The starting design is a 65-residue minibinder that lays two helices against a bacterial HTH arsR-type domain-containing protein. All structures and binding effects here are computed, not measured.

Target: MPDAEGHPAVDEIELVSVLAALADPLRLEVVQKLLIEAEGAERHCTSFGLPVSKSTRSHHFKVLREAGLIKQVDRGNSRMAQLRRSDIDARFPGLLDAVATAPA

Starting binder: NEEEEILKKMEKILDKAAEVNIKELKGLDPEEREKEYKKRRKMQYKILLAYLKRLLEKEEEEEEE

Backbone model:
Amino acid sequence: MPDAEGHPAVDEIELVSVLAALADPLRLEVVQKLLIEAEGAERHCTSFGLPVSKSTRSHHFKVLREAGLIKQVDRGNSRMAQLRRSDIDARFPGLLDAVATAPA
Amino acid sequence: NEEEEILKKMEKILDKAAEVNIKELKGLDPEEREKEYKKRRKMQYKILLAYLKRLLEKEEEEEEE
């Protein structure tokens, strides 16, 4: 069962959901930017510079979160995003390497 | 025929992922929705192919050891 915020357990992460999430070019960009960062890095959700409304940004992060690609963490008044790299690597070995080199 | 079964599984995965994306596109007019659907399906196909290629490379490295 996913947790209260919609983060699936590692064994609940589905390839279909991951592929659906990454089909949007903005969501792909977010994941690729996080892949450049050191493992475990947290970035403020507004730091990705997405050219969309706040509600659309919230939707994109919800899709990424529910697919199991990111973990969102509240840091007081800040909402941080972290790539679930070890979880995705455990579930789909090599997938994130493929995503890192995928042409936009 | 293992290769044929793998291709069928890939097509199922792509079809299901595309169905999820269709819901996200329902706000577009029908012509733009169809264009965006094809674009997203192509991106999903590229990602899946790249992933499977890396799995094959990993298996080849293990055999060479």
């Amino acid at each position: 069962m996913p947790d209260a915020e919609g983060h699936p357990a590692v064994d609940e992460i589905e390839l279909v959901s991951v592929l659906a999430a990454l089909a949007d070019p903005l969501r792909l960009e977010v994941v690729q930017k996080l892949l450049i960062e050191a493992e475990g890095a947290e970035r403020h959700c507004t730091s990705f510079g997405l050219p969309v409304s706040k509600s659309t940004r919230s939707h994109h992060f919800k899709v990424l979160r529910e697919a199991g690609l990111i973990k969102q963490v509240d840091r007081g008044n800040s909402r941080m995003a972290q790539l679930r790299r070890s979880d995705i690597d455990a579930r789909f070995p090599g997938l994130l390497d493929a995503v890192a080199t995928a042409p936009a | 025929n293992e290769e044929e079964e793998i291709l069928k599984k890939m097509e199922k995965i792509l079809d299901k992922a595309a169905e999820v994306n269709i819901k996200e596109l329902k706000g577009l007019d029908p012509e733009e929705r169809e264009k965006e659907y094809k674009k997203r399906r192509k991106m999903q196909y590229k990602i899946l192919l790249a992933y499977l290629k890396r799995l094959l490379e990993k298996e080849e490295e293990e055999e060479e050891e």

On the binder's first helix, I13, K16, A17 and V20 cover target L15, V16 and A20, while E24 pairs with target R27 and hydrogen-bonds to H59. On its second, R40 forms a salt bridge with target D24. Binder M43, Q44 and I47 line target L19, L22, A23 and L28, and binder A50, Y51 and R54 meet the target's F92 to A98 stretch. Each design makes replacements in the parent, the best binder so far, and is compared with it.

Q: What does I13->V/L48->K do?

A: The modelled interaction gets weaker, so the parent stays. Binder I13 sits on target L15 and V16, and binder L48 grazes target L15 and L19, but the variant cannot be placed with confidence. Shortening one side chain and adding charge beside this greasy patch could both hurt.

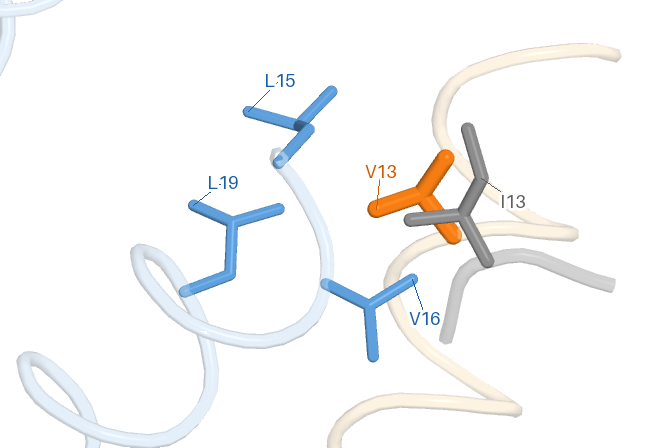
I13->V near target L15, V16 and L19, with the old side chain gray, the new one orange and target residues blue. Each close-up shows one of several predicted models, with close polar atoms joined by dashes; the text goes by what most predictions agree on, which may be fewer bonds.

Q: How does K39->R/M43->I fare?

A: It strengthens the modelled interaction and becomes the parent. Binder K39 has no steady partner, whereas arginine rests on target P25. Isoleucine gives up methionine's packing on target L28 for light contact with L22, A23 and L28. The new contact with P25 may help, though neither replacement is tested alone.

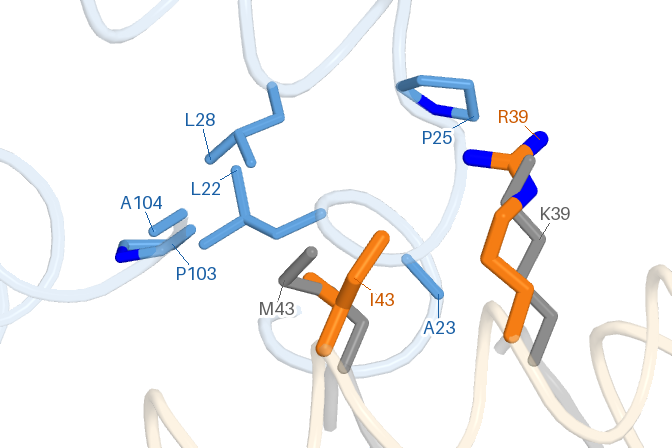
M43->I and K39->R with target L22, A23, P25 and L28.

Q: What follows from E5->R?

A: The modelled interaction is essentially unchanged, and the parent is kept. Neither side chain steadily touches the target, which probably explains why a charge reversal matters so little.

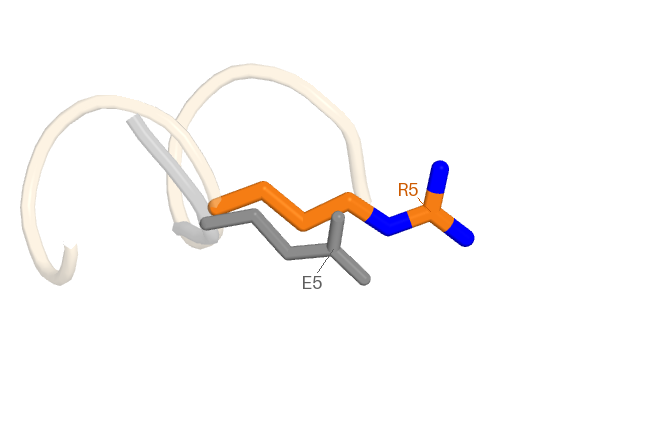
E5->R, with no target residue near enough to draw.

Q: What about I13->V/E24->R/R40->K/R54->K?

A: The modelled interaction gets much weaker, and the design is dropped. Binder E24 loses its bonds to target R27 and H59. Its successor reaches target A20 and V63 but puts positive charge beside R27, a likely penalty. Binder K40 keeps the salt bridge to target D24, and V13 still meets target L15. Binder K54 retains target D97 but loses A98 and a hydrogen bond to T101.

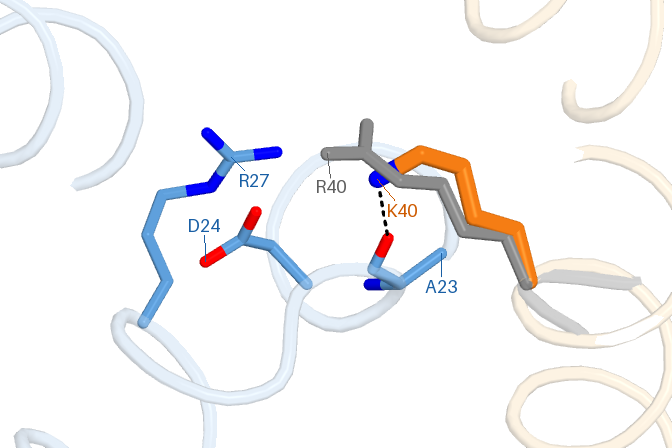
R40->K beside target A23, D24 and R27.

Q: What is the effect of K46->R?

A: The modelled interaction holds level, so lysine stays. Arginine keeps the charge and adds contact with target P103, but touching this terminal loop apparently earns little.

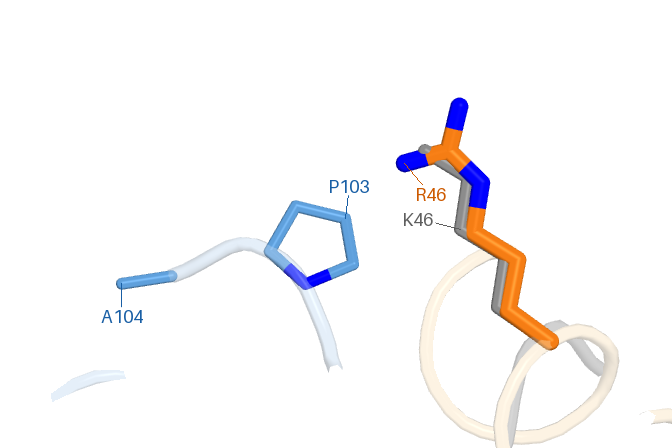
K46->R near target P103 and A104.

Q: Where does V20->L lead?

A: To a stronger modelled interaction and a new parent. Valine touches only target A20, while the longer leucine spans V16 as well. This replacement comes alone, so the gain belongs to it, probably through burying more nonpolar surface.

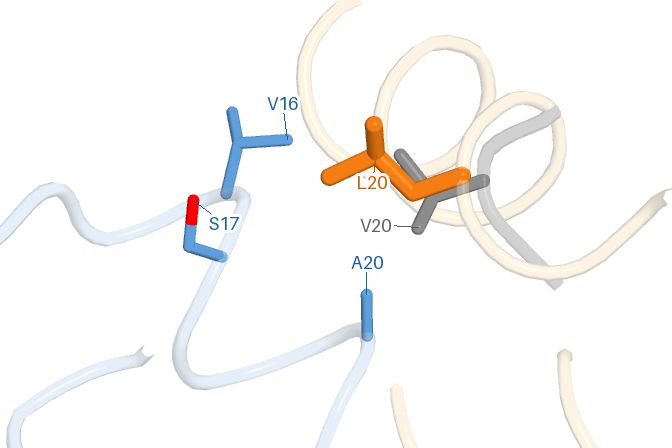
V20->L with target V16, S17 and A20.

Q: How does E2->P/A18->G turn out?

A: The modelled interaction gets stronger, and both replacements carry forward. Neither position steadily meets the target before or after, so contacts do not explain the gain. Proline is often tolerated at a helix's start, whereas glycine usually loosens a helix.

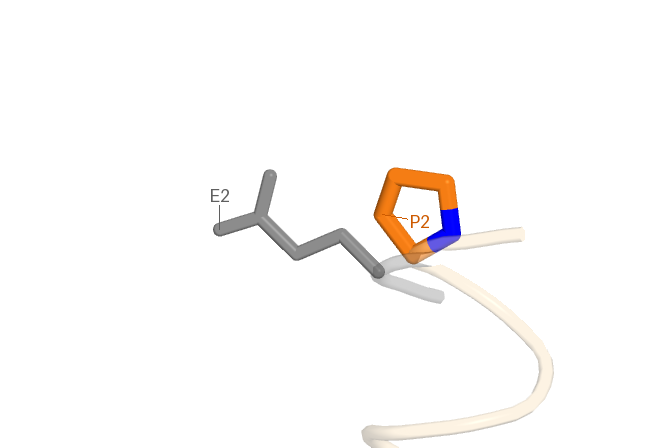
E2->P, with no target residue close enough to show.

Q: What does E60->L do?

A: It leaves the modelled interaction about where it was and is not adopted. Both glutamate and leucine stay clear of the target, so the added hydrophobic group has no target surface to cover. Binder R54 picks up target A98 without evident benefit.

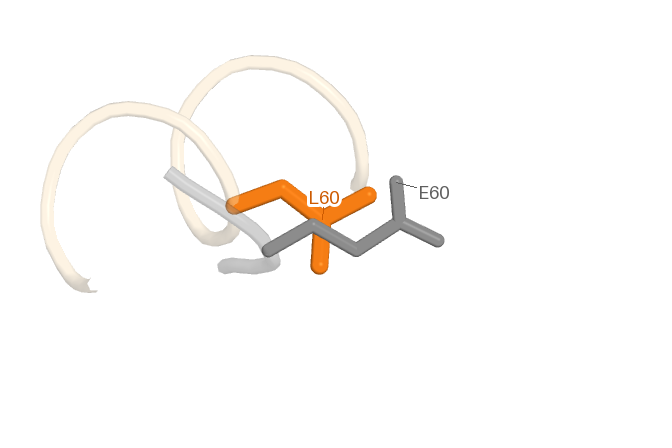
E60->L, with no target residue in drawing range.

Q: What comes of E24->S/Y51->R/R54->A?

A: A far weaker modelled interaction, so the parent stands. No reliable placement emerges for the variant. Serine cannot reproduce binder E24's salt bridge to target R27, and alanine lacks R54's reach toward target G94 and D97. Arginine puts charge where Y51's ring covers target F92, G94 and L95. Any of these could contribute.

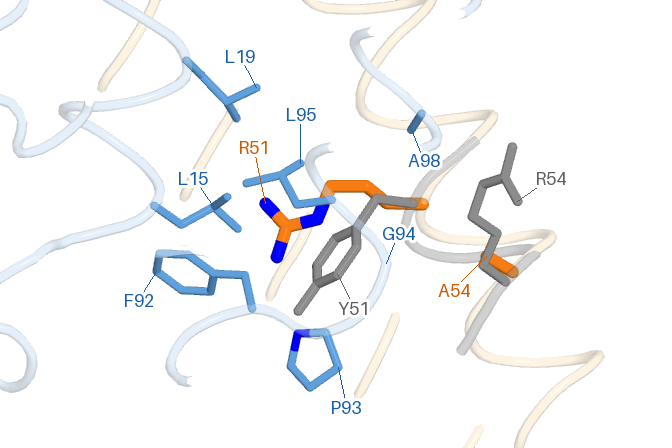
Y51->R and R54->A laid onto the parent's pose, near target F92, G94, L95 and A98.

Q: How does L7->Y/Q44->M/A50->P/E65->Q fare?

A: The modelled interaction strengthens, making this the parent. Methionine gives up glutamine's hydrogen bond to the target L19 backbone but still packs against L19 and A23, plausibly a better match for that nonpolar surface. Binder P50 only brushes target A98, where alanine packed, and positions 7 and 65 stay out of contact. Elsewhere, binder I13 gains target L15 and I43 gains target P25, while N21 loses its hydrogen bond to target A20. No single replacement can take the credit.

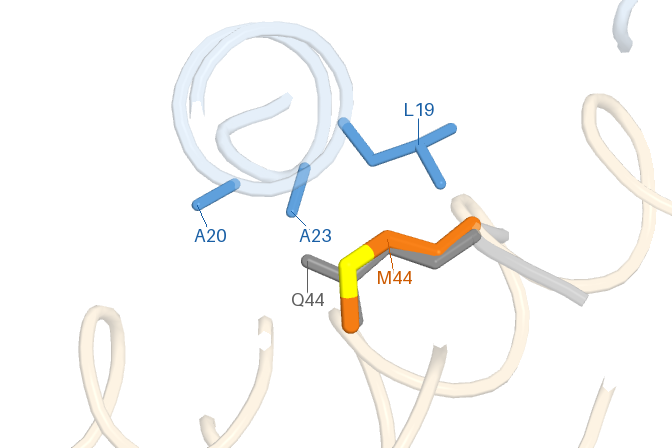
Q44->M beside target L19, A20 and A23.

Q: What happens with L20->I/I43->T/M44->V/L55->I?

A: Little changes in the modelled interaction, and the parent remains. Binder position 20 loses target V16, position 43 loses target P25, and position 55 loses a faint touch on target P93. Binder V44 still covers target L19 and A23, suggesting that a smaller hydrophobe can serve there. The contacts do not show why the losses cost so little.

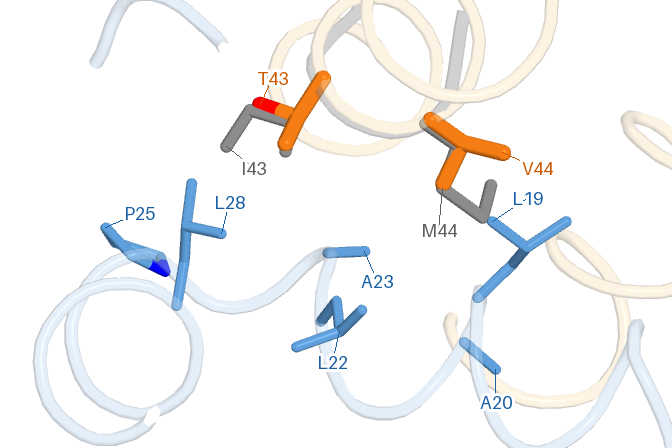
I43->T and M44->V with target L19, L22, A23 and P25.

Q: What about N21->Q/R39->H?

A: The modelled interaction is about as strong as before, so neither is kept. The longer glutamine makes firmer contact with target A20. Histidine lies on target P25 as arginine does, suggesting that this contact depends on packing more than charge.

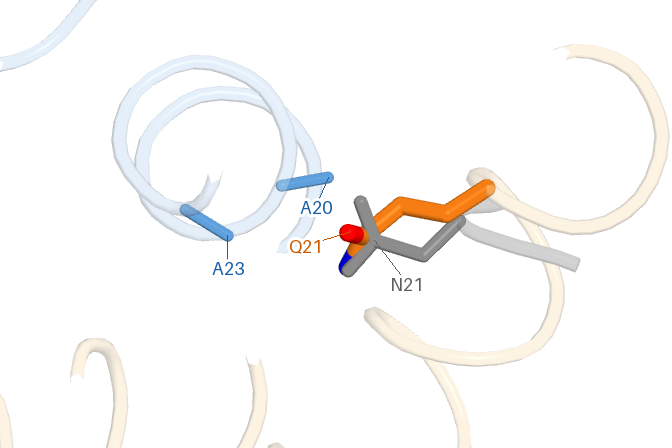
N21->Q near target A20 and A23.

Q: What does A17->V/R40->F/I43->P/L55->R do?

A: It weakens the modelled interaction sharply and is set aside. Phenylalanine keeps target A23 but cannot form binder R40's salt bridge with target D24. Binder P43 loses target A23 and P25 and may distort its helix. Binder V17 adds target V16 and L19, evidently without compensating, while position 55 still just grazes target P93.

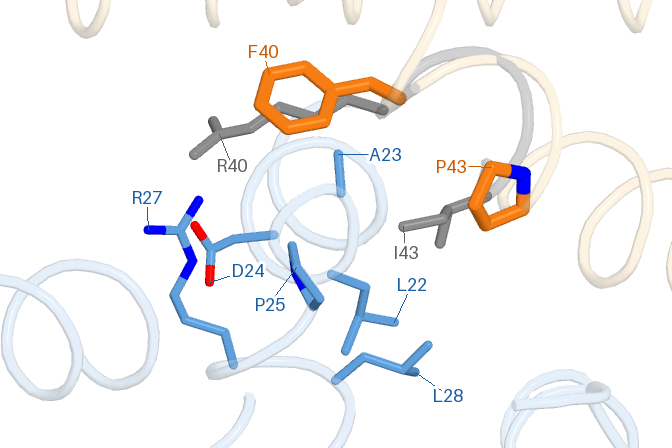
R40->F and I43->P with target A23, D24, P25 and R27.

Q: What follows from R39->P/I47->Y/R54->D?

A: The modelled interaction becomes much weaker, and the parent is retained. Binder I47 nestles against target L19, L22 and V99, but tyrosine lies against A102 and P103 instead, perhaps because it is too bulky. Binder D54 loses arginine's light contact with target G94 and D97, and D97 may repel it. Binder P39 still meets target P25, though it could strain the helix.

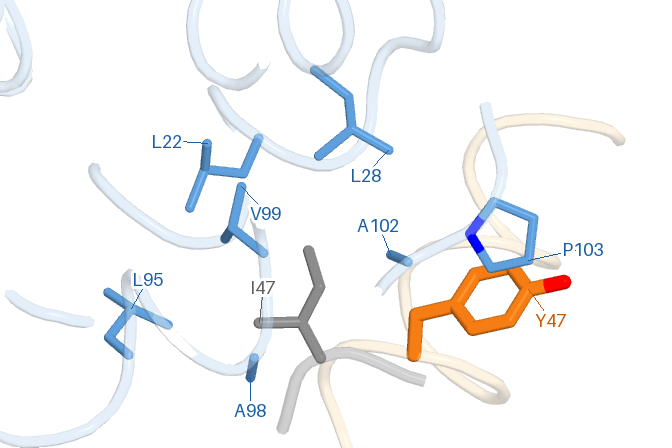
I47->Y among target L22, V99, A102 and P103.

Q: How does A17->S/R40->Y turn out?

A: The modelled interaction weakens greatly, so both are discarded. Serine adds a hydrogen bond to the target V16 backbone and keeps A20. Tyrosine retains target A23 and hydrogen-bonds to D24, but the salt bridge is gone. A neutral hydroxyl may be a poor substitute for that charge pair, although serine could share the blame.

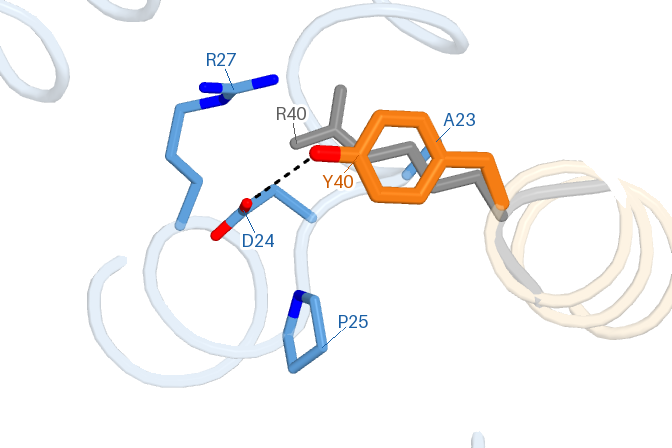
R40->Y beside target A23, D24 and R27.

Q: What is the effect of E24->D/Y51->F?

A: The modelled interaction gets weaker, and the parent stays. Aspartate keeps the bonds to target R27 and H59, but the shorter side chain no longer packs on H59 and sits near the target's own negative D24. Phenylalanine holds target F92 and L95 while trading G94 for L15. Either conservative replacement could be responsible.

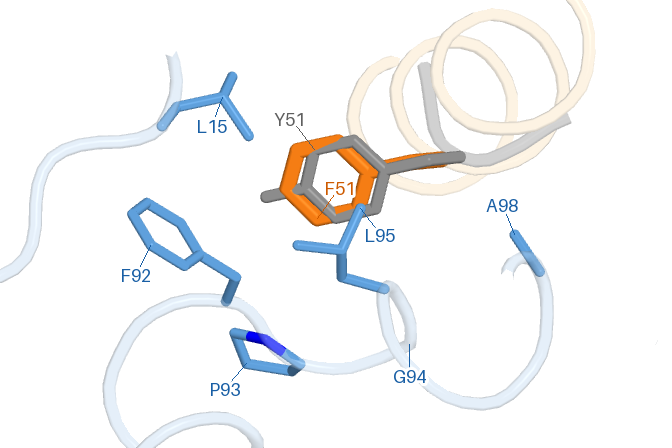
Y51->F with target L15, F92, G94 and L95.

Q: What comes of N1->S/I6->M/N21->T?

A: A stronger modelled interaction, so this design becomes the parent. Binder positions 1 and 6 have no steady target partner, and T21 only skims target A20, where asparagine skimmed A20 and A23. Binder L20 gains target S17, while A17 loses target A20 and I47 loses target V99. These small shifts offer no clear explanation.

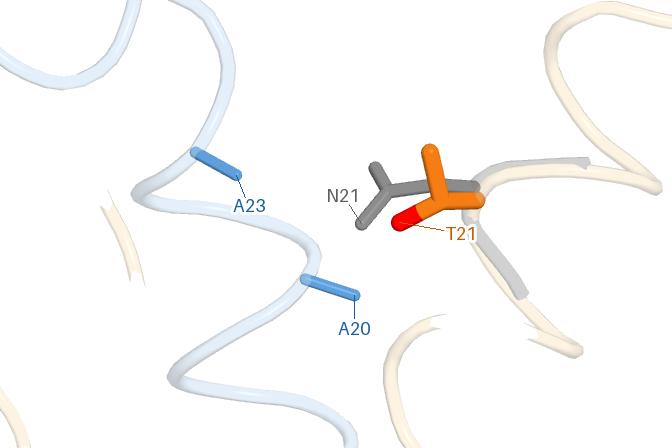
N21->T near target A20 and A23.

That design is the best overall, with a confidently placed interface and a modelled interaction much stronger than the starting design's.

Final binder: SPEEEMYKKMEKILDKAGELTIKELKGLDPEEREKEYKRRRKIMYKILLPYLKRLLEKEEEEEEQ

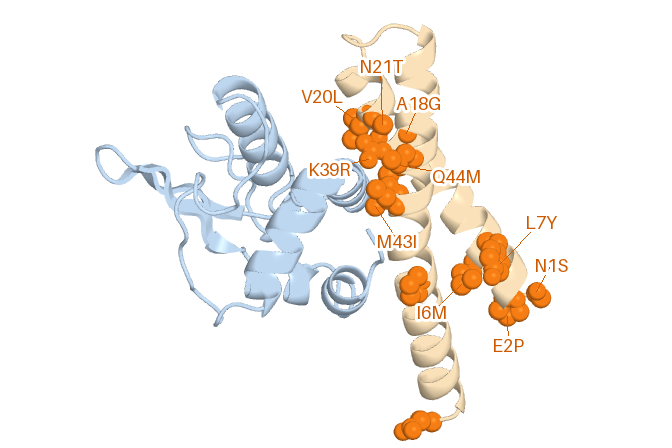
The final complex, with the target pale blue, the binder pale orange and side chains that differ from the start as orange spheres.

The predictions favor nonpolar cover for the target's L15 to A23 stretch, supplied by binder I13, L20, I43, M44, I47 and L48. Leucine at 20 is the one gain traced to a single replacement. Binder Y51 covers target F92, G94 and L95, while position 39 rests on target P25 with either arginine or histidine.

Around that core, they favor long, complementary charged side chains: binder E24 for target R27 and H59, R40 for target D24, and R54 for target D97. Every design replacing one of these has a weaker modelled interaction, though always with other replacements present. With the same caveat, the predictions argue against valine at binder position 13, charge at 48 or 51, a bulky ring at 47, and proline at 39 or 43.